The target is an aminoacyl-tRNA deacylase from Acetobacter sicerae, and the sequence used here may represent one domain of the protein. Its binding site combines helical surface with a short strand and the adjoining loops.

Target sequence: MTKETAATVFLAGQDVPYSLHEYTYAPEGGPIGMQAAEALGSSPDSVLKTLVVEIDRKQPACVIAPVDQKLNLKKVAALFGGRNARMMSPEKAHELTGYQGGGTSPFGQKTDIPLVISQDAMGQDHVYINAGDQGFVVRIAPADVVRLRNAQVVEVGA

The binder is a nanobody (VHH) of 125 residues, with the starting sequence: EVQLVESGGGLVQPGGSLRLSCAASGFTVSSYIMAWFRQAPGKEREGVSGIIARAGLTYYADSVKGRFTISSDNAKNTVYLQMNSLRPEDTAVYYCARLTVFTLEGPSKSWADYWGKGTLVTVSS

Predicted complex (target, then binder):
Amino acid sequence: MTKETAATVFLAGQDVPYSLHEYTYAPEGGPIGMQAAEALGSSPDSVLKTLVVEIDRKQPACVIAPVDQKLNLKKVAALFGGRNARMMSPEKAHELTGYQGGGTSPFGQKTDIPLVISQDAMGQDHVYINAGDQGFVVRIAPADVVRLRNAQVVEVGA
Amino acid sequence: EVQLVESGGGLVQPGGSLRLSCAASGFTVSSYIMAWFRQAPGKEREGVSGIIARAGLTYYADSVKGRFTISSDNAKNTVYLQMNSLRPEDTAVYYCARLTVFTLEGPSKSWADYWGKGTLVTVSS
Repeated sequence: MTKETAATVFLAGQDVPYSLHEYTYAPEGGPIGMQAAEALGSSPDSVLKTLVVEIDRKQPACVIAPVDQKLNLKKVAALFGGRNARMMSPEKAHELTGYQGGGTSPFGQKTDIPLVISQDAMGQDHVYINAGDQGFVVRIAPADVVRLRNAQVVEVGA
Repeated sequence: EVQLVESGGGLVQPGGSLRLSCAASGFTVSSYIMAWFRQAPGKEREGVSGIIARAGLTYYADSVKGRFTISSDNAKNTVYLQMNSLRPEDTAVYYCARLTVFTLEGPSKSWADYWGKGTLVTVSS
């Protein structure tokens, strides 16, 4: 029996290959994304962080990118015709997505918001993305993420 | 230095076939968003097809679906457009581009950061 979240409910309704993984991490042991990569036996390039951002204080977007990628949020803003993007407050992100911090997934969000995926993630056969809880991830092909969420693939590096 | 060099254009009869090539240098095509655009006389440049080869993602404009195939060859760092069942309305200058955005709705010329010089395709009896 696999843990159930809004993300796993969403994924279960789709006809794409994926697998679910849980791991325990030590927060004091360095960058969380690097620890996740070690625990999963995978490259840091294949572990994605999930950000909820706000363009010009009104347009929300979800951005997924390798955990160690430095992002240029102005490139994200420009995609939506805006000038600036910033991290959404945890409270607003929770109300919008239904997820708590550390467990935000791009799948099964309460509100439909645009998904941007870093072009750098597209070079991986599979990526790990939060599946709706801390230490809980889905392994999935990045092309399937694009298809499932109608994501925009964007060059977002600093 | 990023460069894109198209080749393979020419004159072909309706129903014929051509393969266009876009040789790239300065980056690895399979890791980037690549696209073909075309511009017919008196018309705006329009997206024809797009690819992210490593991700297995492709796009085709409705007017070319089933007739055109985009592909790449990593060893040659080259993107191809195989054009079959050509029609007079396919007559255009065809341009290779590298893009900064890919969507399933297709390429936009505003997303191109590099262009080739183009290769002319004429479909005429």

Numbering is sequential along each chain and follows no antibody convention. All structures and binding effects described here are computed and remain to be tested experimentally.

In the starting model, binder CDR3 residues Thr100 and Phe102 form main-chain hydrogen bonds with target Glu155 and Val153, along the strand and just beyond it. CDR2 rests mainly on the helical surface around target Met122 and Val146, while CDR1 meets target Gln119. Each mutant is built from, and compared with, the best design so far, termed the baseline. All replacements are in the binder.

## Mutant 1: Thr103Ser and Leu104Ile

The CDR3 pair Thr103Ser and Leu104Ile ranks worse than the starting design. Binder Leu104 lies against target Val146 and Arg147, whereas isoleucine rests on target Asn150, and Ser103 keeps little of threonine's contact with target Gln152. New packing of binder Val101 on target Gln152 and binder Glu105 on target Asn150 does not compensate. Withdrawal from the helix is a plausible cause, although the two replacements are not separated.

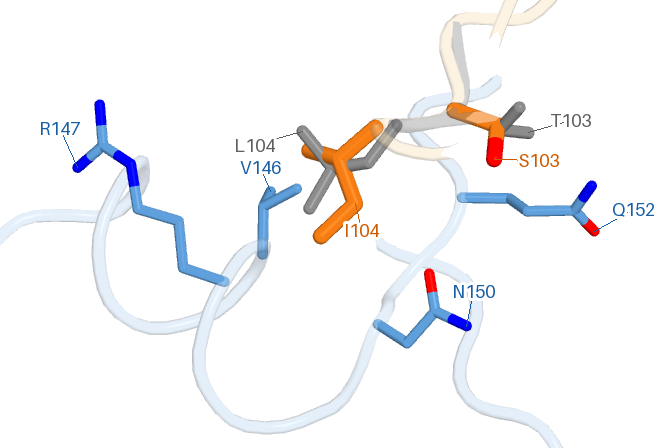
Leu104Ile and Thr103Ser near target Val146, Arg147, Asn150 and Gln152, with old side chains in gray, new ones in orange and target residues in blue. In every panel, a dashed line is a polar contact in that particular model; the text counts only contacts that most of the models share.

## Mutant 2: Ser31Thr and Val101Gly

Ser31Thr in CDR1 with Val101Gly in CDR3 is predicted to destabilize the complex greatly, and no reliable binding arrangement emerges. In the baseline, binder Ser31 only grazes target Gln119, while Val101 sits against target Leu79 and Val154. Glycine removes that hydrophobic side chain and makes the backbone more flexible, which may account for the result of the pair.

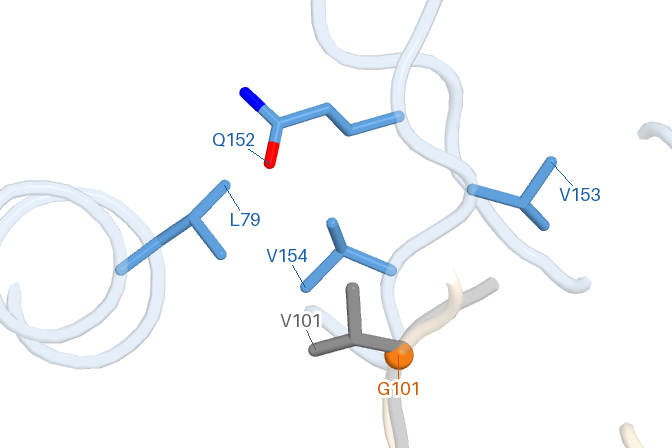
Val101Gly, with the mutant superimposed on the baseline pose, beside target Leu79, Gln152, Val153 and Val154.

## Mutant 3: Pro107Leu

Pro107Leu in CDR3 is superior by the score and enters the baseline. Neither residue makes a lasting contact with the target, but nearby binder Glu105 gains packing against target Asn150. Removing proline's backbone restraint may let the loop settle differently, so the benefit appears to be indirect.

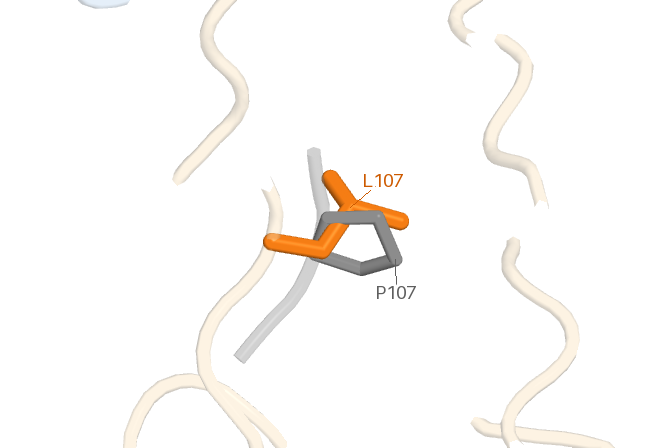
Pro107Leu, with no target residue near enough to be drawn.

## Mutant 4: Ser31Arg

Ser31Arg leaves the ranking essentially unchanged and is not retained. In both the current baseline and the mutant, this CDR1 position hydrogen-bonds to target Gln119 through its main chain. Such a bond needs no particular side chain, which probably explains why a long, charged residue is tolerated.

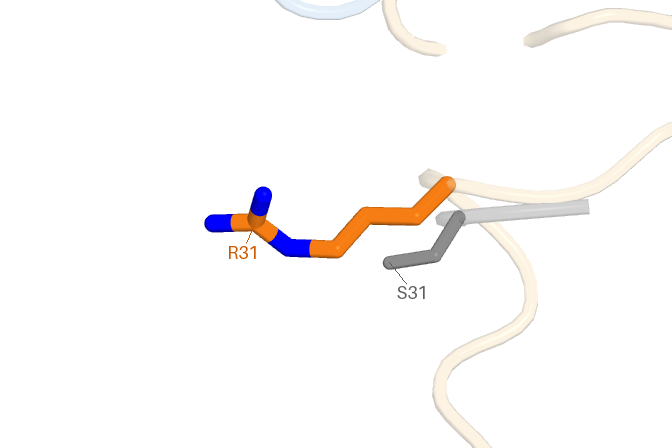
Ser31Arg, shown without target residues because none is within drawing range.

## Mutant 5: Arg54Met

The CDR2 replacement Arg54Met is computed to be strongly unfavorable. Binder Arg54 donates a hydrogen bond to the backbone of target Gln119 and lies across target Met122 and Gly123. Methionine keeps only the Gly123 contact. It is also long and flexible but has no side-chain donor, suggesting that polar bonding to the target backbone matters here.

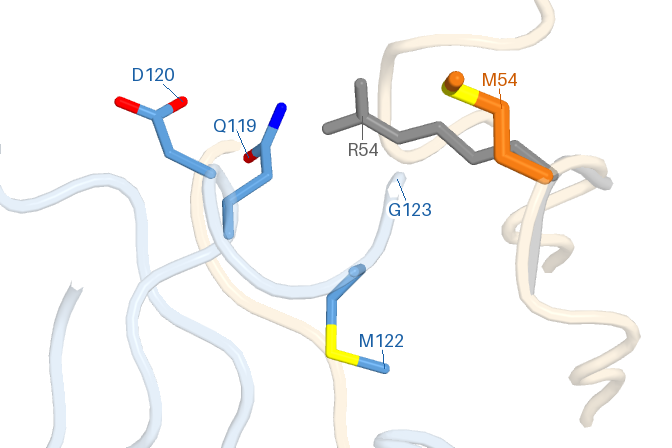
Arg54Met beside target Gln119, Asp120, Met122 and Gly123.

## Mutant 6: Arg54Gly and Ala55Glu

With Arg54Gly and Ala55Glu in CDR2, the design ranks far worse and cannot be placed on the target with confidence. Glycine lacks the side chain that reaches target Gln119, Met122 and Gly123, while glutamate puts a charge where binder Ala55 meets the nonpolar target Met122. Either change could be responsible.

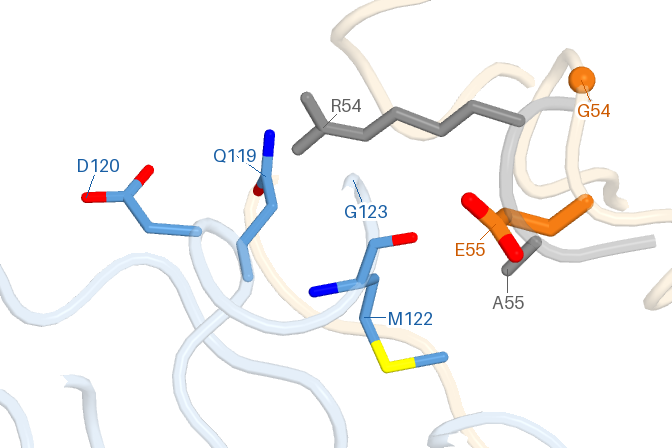
Ala55Glu and Arg54Gly with target Gln119, Asp120, Met122 and Gly123.

## Mutant 7: Thr103Leu

Thr103Leu in CDR3 is far inferior by the score. Both side chains rest against target Gln152, so the contacts do not explain the loss. One possibility is that a larger, wholly nonpolar residue is poorly suited to this polar part of the strand.

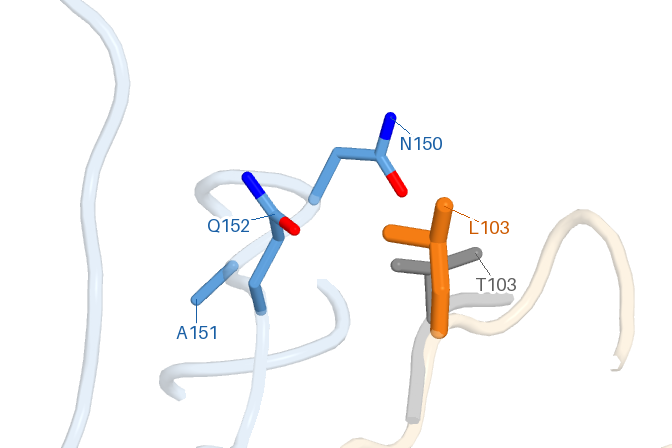
Thr103Leu next to target Asn150, Ala151 and Gln152.

## Mutant 8: Thr103Ser and Glu105Ser

Together, Thr103Ser and Glu105Ser are predicted to stabilize the complex, and both CDR3 replacements are carried forward. Binder Ser103 only brushes target Asn150 and Gln152, in place of threonine's firmer contact with Gln152. Ser105 gives up glutamate's packing on target Asn150 but still hydrogen-bonds to it. A short, neutral side chain may make that bond at a lower cost in desolvation and lost mobility, though neither replacement can be credited alone.

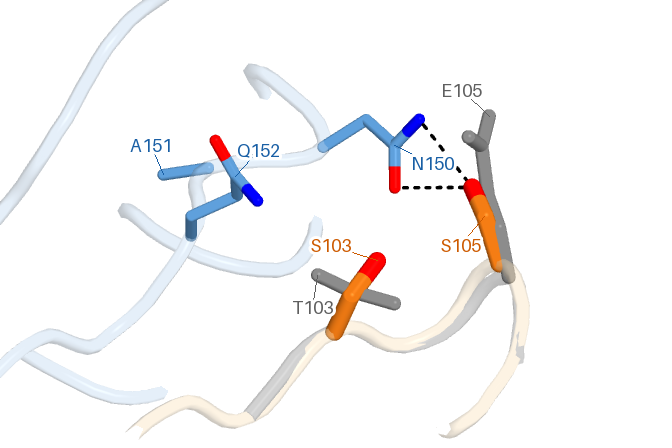
Glu105Ser and Thr103Ser alongside target Asn150, Ala151 and Gln152.

## Mutant 9: Ile33Asn and Ile52Trp

Combining Ile33Asn in CDR1 with Ile52Trp in CDR2 is computed to be highly unfavorable. Asn33 loses isoleucine's contact with target Gln119, while Trp52 keeps target Val153 and extends to Gln119 and Met122. Elsewhere, the hydrogen bonds from binder Ser31 to target Gln119 and from binder Thr100 to target Glu155 disappear, as does the packing of binder Ala55 on Met122. The bulky indole may wedge the surfaces apart, but the polar residue at position 33 could also contribute.

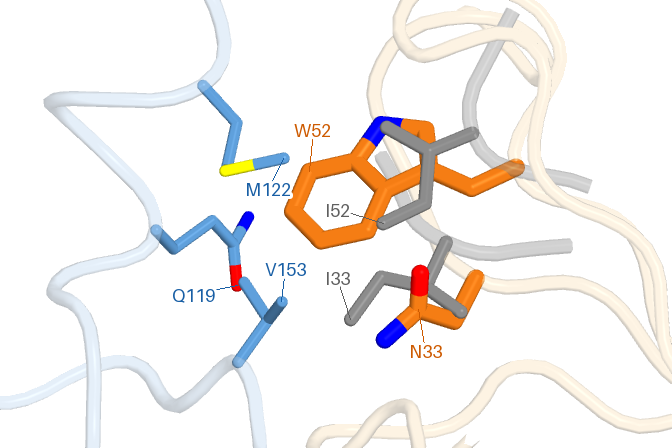
Ile52Trp and Ile33Asn with target Gln119, Met122 and Val153.

## Mutant 10: Arg54Trp and Leu57Phe

The CDR2 mutant carrying Arg54Trp and Leu57Phe ranks far worse and yields no dependable model of the complex. In the baseline, binder Arg54 bonds to the backbone of target Gln119, and Leu57 fits against target Ala143, Val146 and Arg147. Rigid aromatic rings may fit these helical surfaces poorly, although their individual effects are unknown.

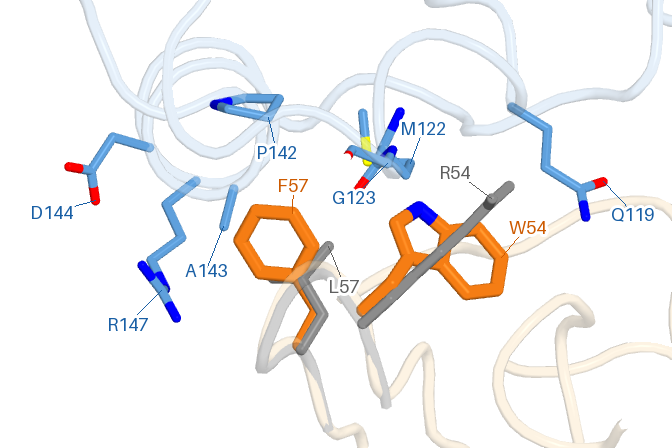
Leu57Phe and Arg54Trp, overlaid on the baseline pose, with target residues including Gln119, Met122, Ala143 and Arg147.

## Mutant 11: Leu104Phe

By the score, Leu104Phe in CDR3 is inferior to the baseline. Phenylalanine contacts target Val146 and Arg147 just as leucine does, so no lost partner accounts for the difference. The flat ring may match this patch less closely than a branched aliphatic side chain.

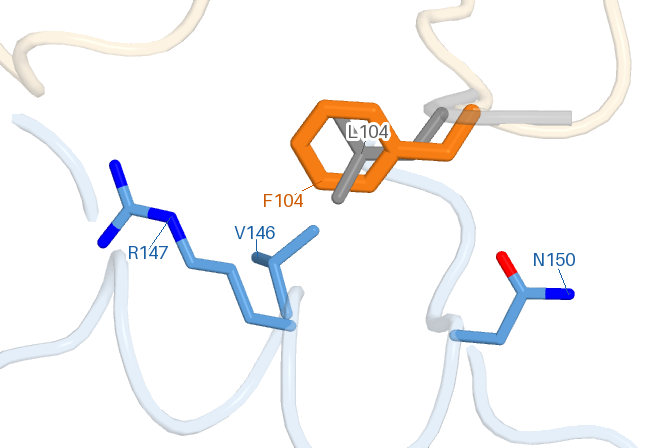
Leu104Phe near target Val146, Arg147 and Asn150.

## Mutant 12: Ile33Leu and Arg54Thr

Ile33Leu in CDR1 with Arg54Thr in CDR2 is computed to be roughly neutral, and the baseline stands. Leu33 keeps target Gln119 and adds Val153, while binder Phe102 loses its packing on that valine. Thr54 exchanges arginine's contacts for a hydrogen bond to the backbone of target Met122. Set against Arg54Met, this suggests that a donor matters more than length or charge, although Leu33 could be offsetting a loss.

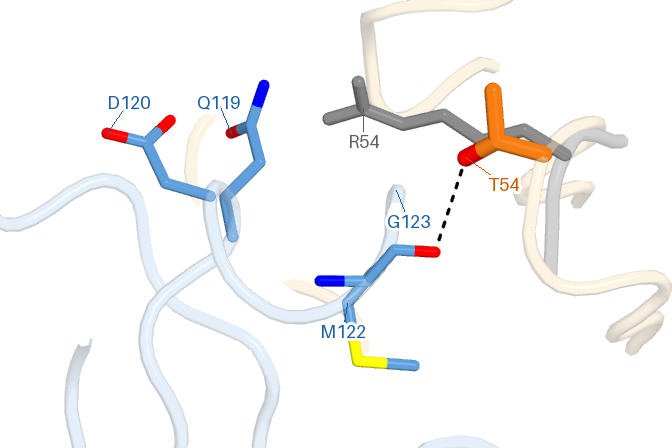
Arg54Thr beside target Gln119, Asp120, Met122 and Gly123.

## Mutant 13: Leu104Glu

Leu104Glu is predicted to destabilize the complex severely. Glutamate retains leucine's contact with target Val146 but loses Arg147, and no salt bridge appears despite the opposite charges. Target Arg147 thus seems to offer this CDR3 position a packing surface, where a carboxylate would shed water with little in return.

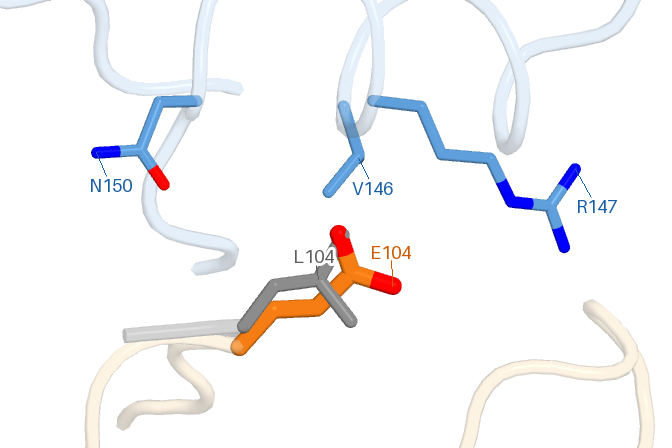
Leu104Glu with target Val146, Arg147 and Asn150.

## Mutant 14: Ser31Thr and Asp113Ala

Ser31Thr in CDR1 with Asp113Ala in CDR3 ranks better, and both join the baseline. Position 31 keeps its main-chain bond to target Gln119, and position 113 has no persistent target contact before or after. The gains lie elsewhere: binder Arg54 forms a salt bridge with target Asp125 and a hydrogen bond to the backbone of target Gly123, while binder Thr100 packs against target Glu155. A small shift in loop shape or docking may be responsible, and it cannot be assigned to either replacement. The presence of Thr31 here also points to Val101Gly as the likelier liability in mutant 2.

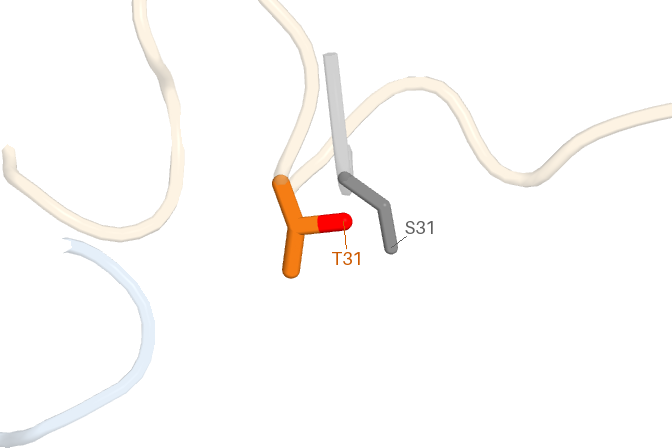
Ser31Thr, with no target residue close enough to appear.

## Mutant 15: Leu104Val and Ser105His

The adjacent CDR3 replacements Leu104Val and Ser105His are computed to be unfavorable. Where leucine lies against target Val146 and Arg147, the shorter valine only skims Val146 and Asn150. His105 touches target Asn150 but lacks serine's hydrogen bond to it. Both the reduced reach and the missing bond may contribute.

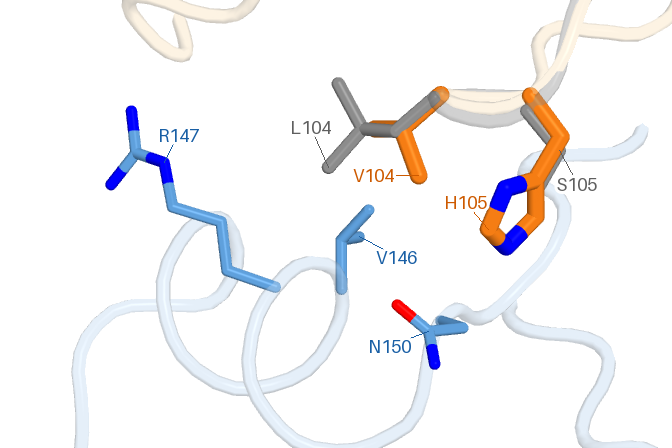
Leu104Val and Ser105His near target Val146, Arg147 and Asn150.

## Mutant 16: Leu104Asp

Leu104Asp ranks far worse, and its placement on the target is uncertain. Aspartate resembles leucine in branching but would bring a charge to the patch formed by target Val146 and Arg147. As with glutamate, the result suggests that this CDR3 position needs a nonpolar side chain.

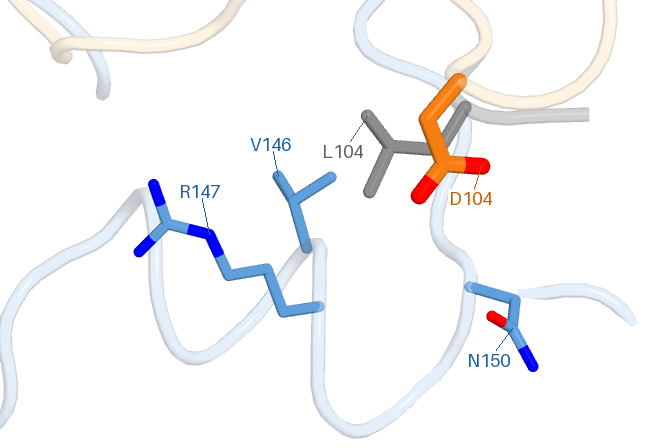
Leu104Asp alongside target Val146, Arg147 and Asn150.

## Final design

Mutant 14 is the best design overall. It carries Ser31Thr, Thr103Ser, Glu105Ser, Pro107Leu and Asp113Ala, ranks far better than the starting design, and has a confidently predicted interface.

Final sequence: EVQLVESGGGLVQPGGSLRLSCAASGFTVSTYIMAWFRQAPGKEREGVSGIIARAGLTYYADSVKGRFTISSDNAKNTVYLQMNSLRPEDTAVYYCARLTVFSLSGLSKSWAAYWGKGTLVTVSS

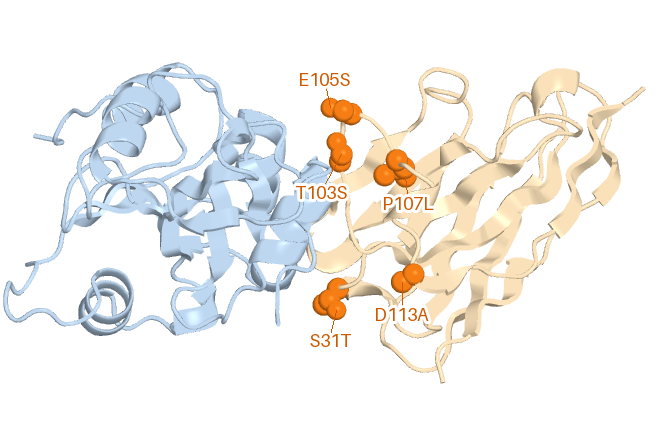
The whole final complex, with the target in pale blue, the binder in pale orange and side chains that differ from the start as orange spheres.

## What the predictions favor

The predictions favor a CDR3 that pairs its main chain with target Val153 and Glu155, through binder Phe102 and Thr100, surrounded by mostly aliphatic packing. Binder Val101 covers target Leu79 and Val154, Ile52 and Ala55 meet target Met122, and Leu57 and Leu104 share target Val146 and Arg147. The evidence is clearest at position 104, where leucine ranks above aromatic and acidic replacements tested alone, and above isoleucine and valine tested in pairs.

Around this core, the preferred binder has a hydrogen-bond donor at position 54, where arginine can also reach target Asp125, and small polar residues at 103 and 105, the latter bonded to target Asn150. Binder position 31 acts through its backbone and tolerates serine, arginine or threonine. CDR3 positions outside the contact surface can also help, as Leu107 does and Ala113 may.

The predictions argue against methionine at binder position 54, leucine at 103 and negative charge at 104. On the less direct evidence of paired replacements, they also disfavor glycine at 54 or 101, glutamate at 55 and large aromatic side chains at 52, 54 or 57.